# Shaping a minibinder to a winged helix-turn-helix domain

The binder covers a surface built from the target's helices and adjoining strands, where aromatic and aliphatic side chains lie among histidines, arginines and hydroxyl groups. The target is a winged helix-turn-helix domain-containing protein from Pseudomonadota, and the binder is a 93-residue minibinder that meets it mainly with its second helix and third strand.

Target sequence: MGNSKQSKCYNISLTAQRSRILSWLSEGKTLTTFQARNKLEIMHPSGRVLELRQRGWNIKTDWTTELSPEGVAHRVAKYFLAGGRNDA

Starting binder: MLRNLSRRLRRFRREFLRILREEGLRPYRQDGRTYYFDGENAIYALDYFQETLNEEGINDLTLREDDGRVYYRVYDEDTGDYLVFIFDYSYFR

Predicted complex (target, then binder):
């Protein structure tokens, strides 16, 4: 028996992750990689953003510096919905 | 069929690796068409990987995810060429 479910359940999880990202961004907020992991339980936010971009969402990236729990500064992606499909 | 890597994929690889080098990130192994990242390198390289794909207009790819590992196969549909990138950010073995 494998220890991973690469089945319908896993795919539903990815759909839910994309929905959570869209809900967050649609409120006009930005989303960093750390926020996605800590607040939305999304380990691979860049993969979800790729999928959303492929589906036509105009998601852009800024870069920001965040401190790791150890205090080391790292540049991470900061995603936001830009104008176009959903911009008033 | 073994071919030289397409111009689009060569450009993608060059730009991605250049950015990583500037940021002090690197694969721990490369084996032909396959690049391996782990730990901190994997975590931070994924953001640059995604953005470089976007900047280069590369949309033809497959993504597989497994407990703390991400597997990308990046294609150039016009040529059939590909590259493989494996990011293992699992700190727990």
């Amino acid at each position: 028996m494998g220890n991973s479910k690469q089945s319908k359940c896993y795919n539903i999880s990815l759909t839910a992750q994309r929905s959570r990202i869209l809900s967050w961004l649609s409120e006009g907020k930005t989303l960093t990689t750390f926020q996605a992991r800590n607040k939305l339980e999304i380990m691979h936010p860049s993969g979800r953003v790729l999928e959303l971009r492929q589906r036509g969402w105009n998601i852009k990236t800024d870069w920001t510096t965040e401190l790791s729990p150890e205090g080391v500064a790292h540049r991470v992606a900061k995603y936001f919905l830009a104008g176009g499909r959903n911009d008033a | 069929m073994l071919r030289n890597l397409s111009r689009r994929l060569r450009r993608f690889r060059r730009e991605f690796l250049r950015i990583l080098r500037e940021e002090g990130l690197r694969p721990y192994r490369q084996d032909g068409r396959t690049y391996y990242f782990d730990g901190e390198n994997a975590i931070y390289a994924l953001d640059y990987f995604q953005e470089t794909l976007n900047e280069e207009g590369i949309n033809d790819l497959t993504l597989r995810e497994d407990d703390g590992r991400v597997y990308y196969r990046v294609y150039d549909e016009d040529t059939g060429d590909y590259l493989v990138f494996i990011f293992d950010y699992s700190y727990f073995r």

All structures and outcomes here are computed, and none has been tested by experiment. Each mutant is made from, and compared with, the best design so far, called the incumbent. Mutations always refer to the binder.

## Polar contacts around the interface

The mutation E65H replaces a third-strand glutamate that forms a salt bridge with the target's R48, hydrogen-bonds to its Y10 and rests against its H44, though it also lies near the like-charged target E51. The result is a large predicted loss. The mutant has no reliable placement on the target, probably because histidine cannot supply the negative charge that pairs with R48.

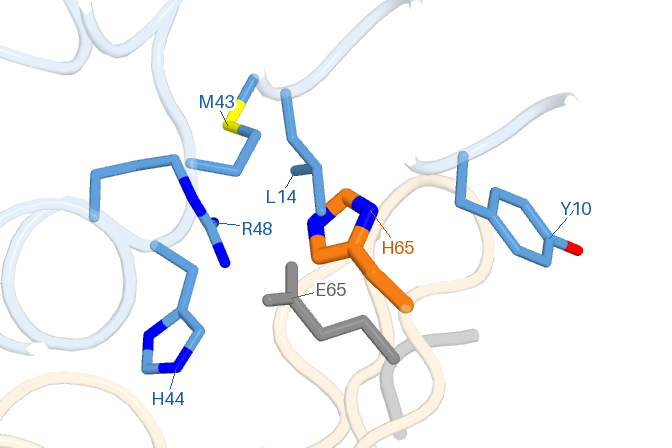
E65H near target Y10, H44 and R48, with the old side chain gray, the new one orange and target residues blue. Throughout, dashed lines are the polar contacts of just the one model drawn; the text follows the consensus of the predictions, so the two can differ.

In the second helix, E40G removes a hydrogen bond to target H74. This mutant scores below the incumbent. Its docking is uncertain, and either the missing bond or glycine's tendency to loosen a helix could be responsible.

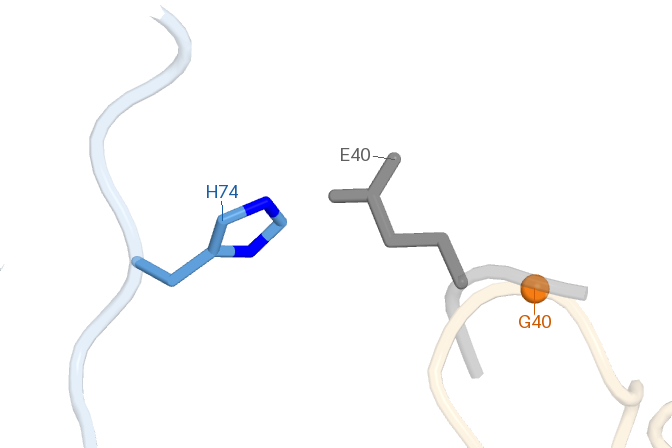
E40G beside target H74.

E23Q/Q50N alters two helices at once. Binder E23 forms a salt bridge with target R75, while binder Q50 lies against target S46 and L50 and hydrogen-bonds to R53 and the S46 backbone. The pair is expected to enhance affinity, and both mutations are carried forward. Q23 only grazes R75, and N50 keeps just the packing on S46. Binder Y48 also loses its hydrogen bond to R75, and binder Y89 leaves target M43. These thinner contacts do not explain the gain, and neither mutation can be credited alone.

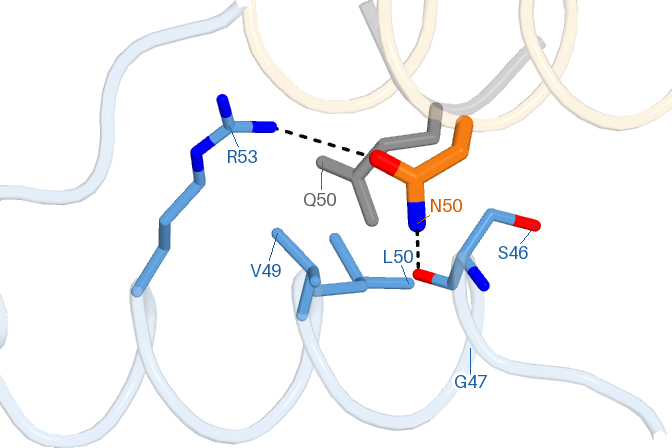
Q50N with target S46, L50 and R53.

R64E reverses the charge of a third-strand residue that makes no lasting contact with the target. The mutant scores above the incumbent and takes its place. E64 makes no steady contact either, but the neighboring E65 gains a hydrogen bond to target H44, and binder Y89 returns to M43. The effect is presumably indirect, perhaps because a more negative binder suits this arginine-bearing surface.

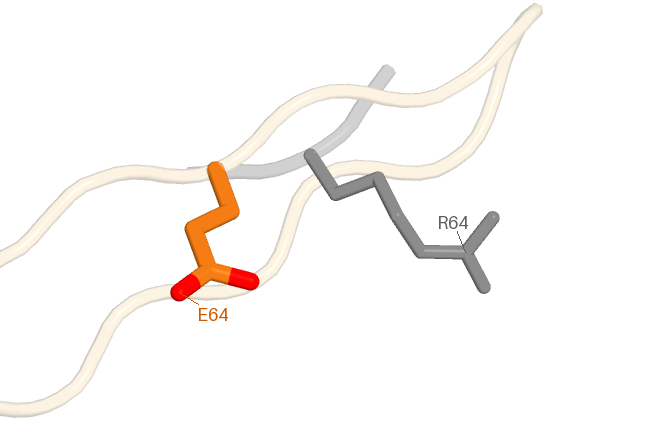
R64E, with no target residue near enough to be drawn.

## The second helix and the neighboring strand

Y44H changes a binder tyrosine that nestles against target F34, H74 and V76. It is predicted to weaken binding greatly. No dependable complex emerges, which suggests that the smaller, more polar histidine ring cannot cover this largely nonpolar patch as tyrosine does.

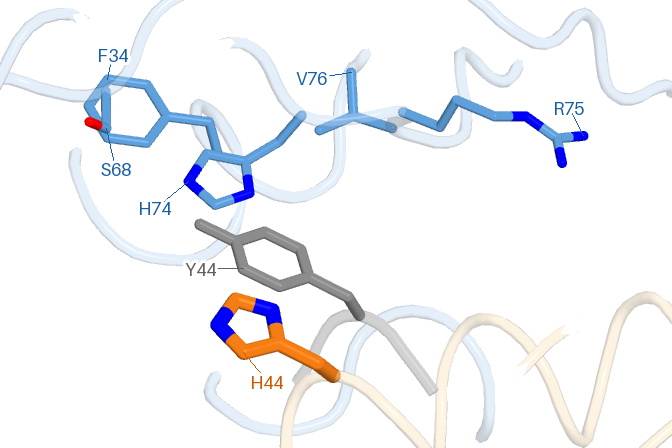
Y44H among target F34, H74 and V76.

E65K revisits the binder glutamate that pairs with target R48 and now hydrogen-bonds to target H44. The mutant scores far below the incumbent. As with histidine at this position, the binding mode becomes uncertain. Lysine might seem a good partner for target E51, but the two mutants together imply that the attraction to R48 matters more than relief of that repulsion.

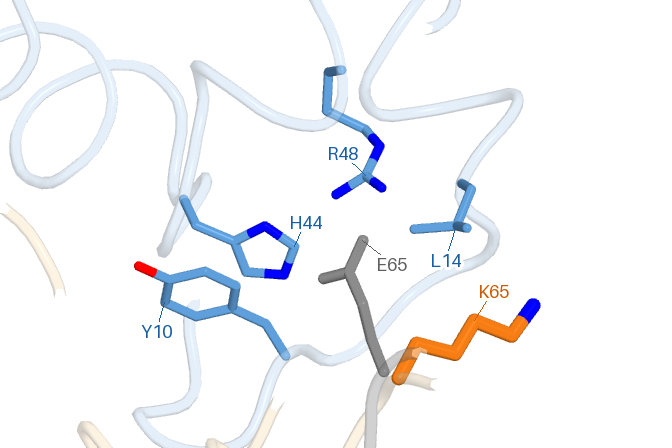
E65K near target Y10, H44 and R48.

D47E lengthens a second-helix aspartate by one methylene group. The aspartate hydrogen-bonds to target T33 and the backbone of A77, and packs against W63 and A77. The change is expected to reduce affinity. Glutamate keeps those contacts and adds one with target S46, but binder L63 and Y72 lose touch with target H44, while binder Y89 gains it and F92 reaches M43. The extra length may nudge the surrounding interface into a poorer fit.

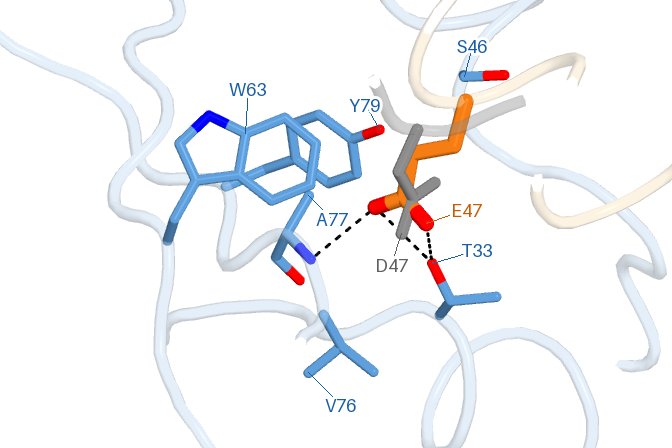
D47E with target T33, S46, W63 and A77.

Next along the helix, Y48Q replaces a ring that leans on target W63. A predicted loss follows. Glutamine still reaches W63, although binder L63 and E65 lose packing and a hydrogen bond, respectively, at target H44. A flexible amide is probably a poorer partner for tryptophan than a broad aromatic face.

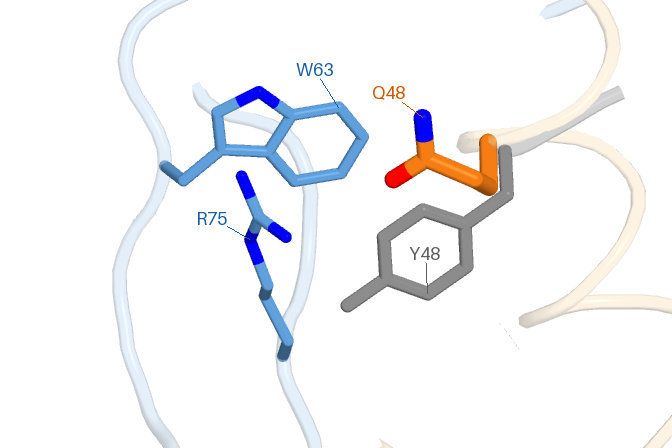
Y48Q beside target W63 and R75.

D47G removes the binder side chain that links target T33, W63 and A77. Here the predicted loss is large. Glycine merely brushes target S46 and W63, and new backbone hydrogen bonds, from binder L46 to target S46 and from binder D66 to target Y10, evidently do not compensate. Taken with D47E, this suggests that the site wants a hydrogen-bond acceptor with the reach of aspartate.

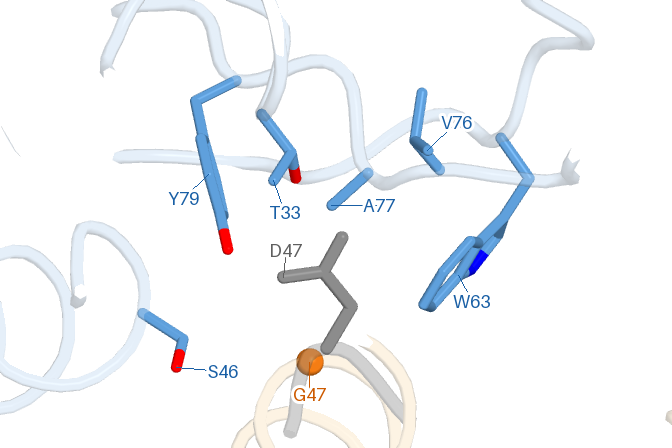
D47G with target T33, S46, W63 and A77.

## The face of the target's helix and its borders

L61F enlarges a third-strand leucine that sits against target L50. The mutant is predicted to strengthen binding substantially and becomes the incumbent. Phenylalanine rests on the same leucine, while binder Y72 gives up its contact there. Binder I43 now meets target R37, and the binder's L46 backbone and N50 gain hydrogen bonds to target S46 and H44, respectively. The larger ring plausibly covers L50 better and helps seat the second helix.

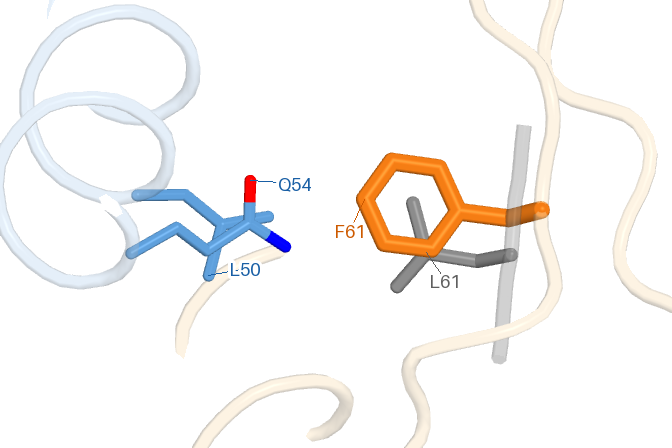
L61F beside target L50 and Q54.

E51Q neutralizes a second-helix glutamate that forms a salt bridge with target R53, hydrogen-bonds to T61 and packs against T61 and W63. This mutant scores well below the incumbent. Of those contacts, glutamine retains only the one with W63. Binder N50 also loses its bond to target H44, although binder Y48 gains contacts with R75. Since glutamine and glutamate are almost the same size, the carboxylate itself is probably what counts.

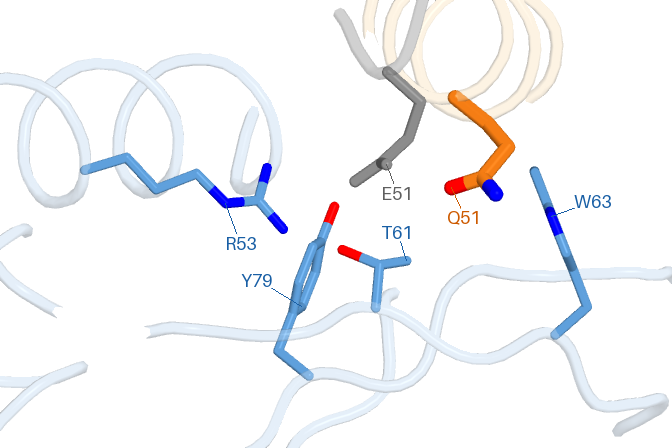
E51Q with target R53, T61 and W63.

D47F/F92Y puts a ring in place of the aspartate bonded to target T33 and A77, and adds a hydroxyl to a binder loop residue that only skims target R37. Affinity is expected to fall sharply. The mutant cannot be placed with confidence. F92Y is not tested alone, but the other substitutions at binder position 47 make D47F the likelier cause, since phenylalanine is bulky and cannot replace the aspartate's hydrogen bonds.

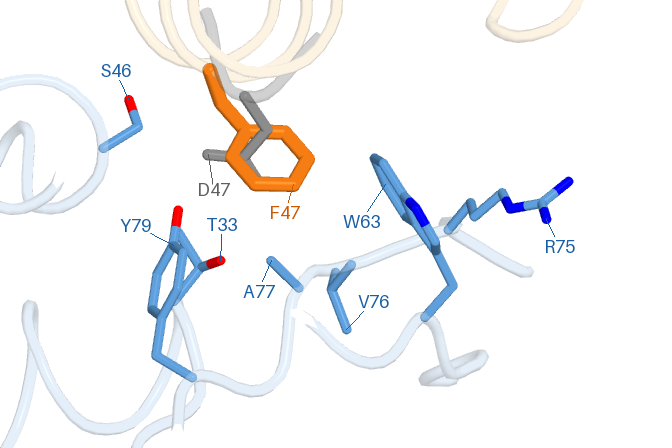
D47F among target T33, W63 and A77.

N54H/D81A changes a second-helix asparagine that lightly touches target L50 and R53, together with a fifth-strand aspartate that has no persistent target contact. The pair scores about level with the incumbent, which stays. Binder H54 settles against R53, and binder A81 remains out of contact. Both positions may be tolerant, although opposing effects could also cancel.

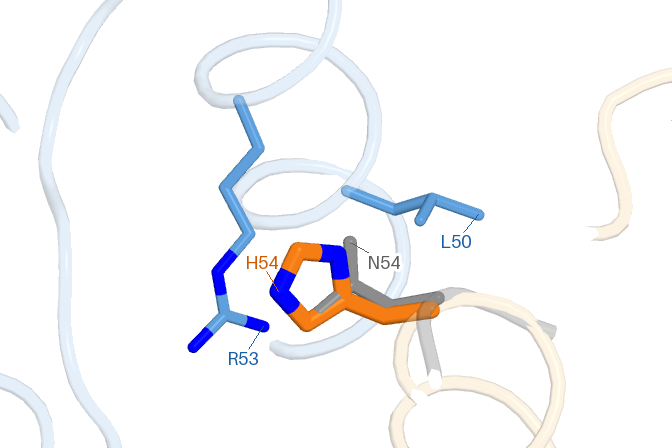
N54H beside target L50 and R53.

## Around the target's histidines and first helix

Y44L/L46P alters two second-helix residues. Binder Y44 covers target F34, H74 and V76, while binder L46 lies on target H44 and makes a backbone hydrogen bond to S46. The combination brings a severe predicted loss. No trustworthy binding mode remains. Leucine lacks the broad ring of tyrosine, and proline, having no backbone NH, tends to disrupt helices, so either or both could be at fault.

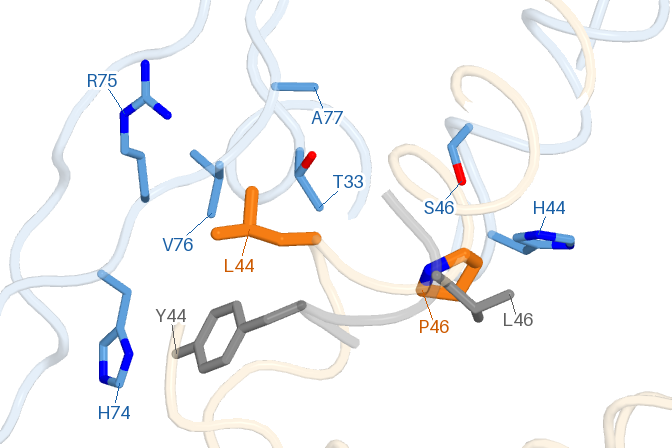
Y44L/L46P laid onto the incumbent's pose, with target H44, S46, H74 and V76.

D66R reverses the charge of a third-strand residue that holds target Y10 through a backbone hydrogen bond. The mutation is expected to reduce affinity markedly. Arginine lies against target Q6 and Y10, and binder L63 and Y89 pick up packing contacts. However, binder E65 loses its hydrogen bond and packing with Y10, and binder N50 its bond to target H44. The long, positive side chain may disturb the way its neighbor E65 engages the target.

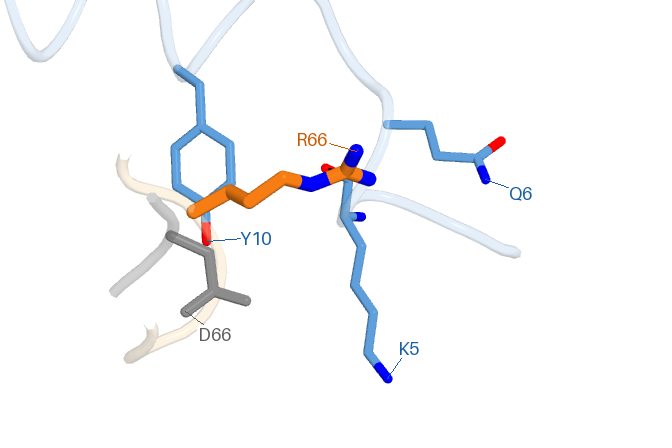
D66R near target K5, Q6 and Y10.

L63K/V70N makes two nonpolar residues polar, both of them strand residues in contact with target H44. The double mutant is predicted to weaken binding considerably. Binder K63 forms a salt bridge with target E51 but also approaches the positive R48, and N70 has no stable contact. The binder shifts, with its Y44 leaving target V76, its D47 leaving W63 and its L46 losing the bond to S46, although Y89 reaches target H44. Losing the nonpolar cover on that histidine probably outweighs the new ion pair, but the two mutations cannot be separated.

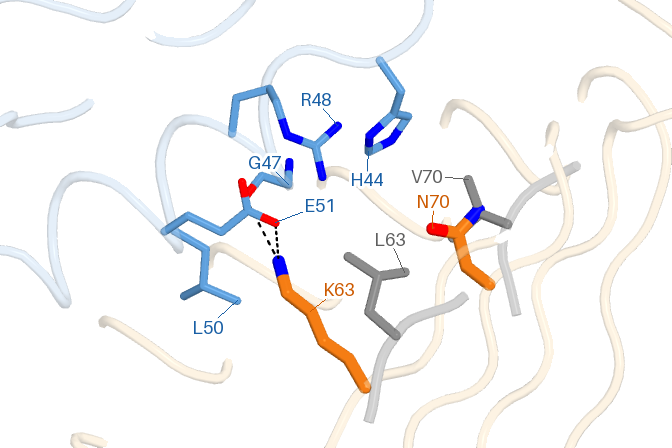
L63K/V70N with target H44, R48 and E51.

## The complete interface

The best design carries E23Q/Q50N/L61F/R64E. It scores far above the starting binder, and its interface is modelled with confidence.

Final binder: MLRNLSRRLRRFRREFLRILREQGLRPYRQDGRTYYFDGENAIYALDYFNETLNEEGINDFTLEEDDGRVYYRVYDEDTGDYLVFIFDYSYFR

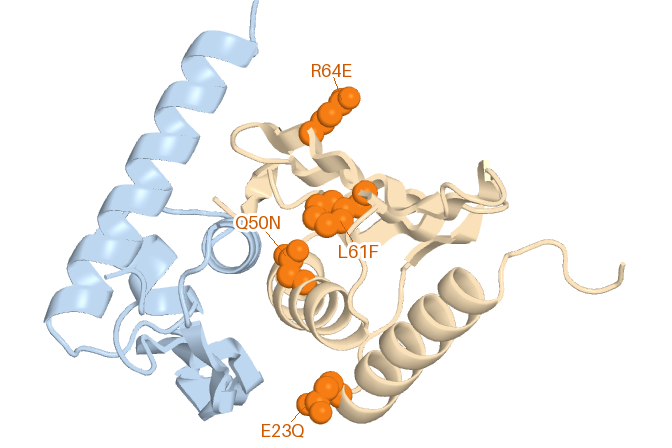
The final complex, with the target pale blue, the binder pale orange and the side chains that differ from the start shown as orange spheres.

The predictions favor a binder that offers three well-placed carboxylates: D47 for target T33 and the A77 backbone, E51 for target R53 and T61, and E65 for target R48, Y10 and H44. Aromatic rings carry much of the packing, with binder Y44 on target F34, H74 and V76, Y48 on target W63, and F61 on target L50. Around target H44, nonpolar side chains such as binder L46, L63 and V70 appear preferable, though they are changed only in pairs of mutations. Glutamate is favored over arginine at binder position 64 and over glycine at 40, and Q23 and N50 are supported as a pair.

The same predictions argue against neutralizing binder E51 or E65, changing the length of D47, trading the interface tyrosines for smaller side chains, and putting glycine or, probably, proline in the second helix. They also disfavor positive charge along binder positions 63 to 66, even where it creates a new contact.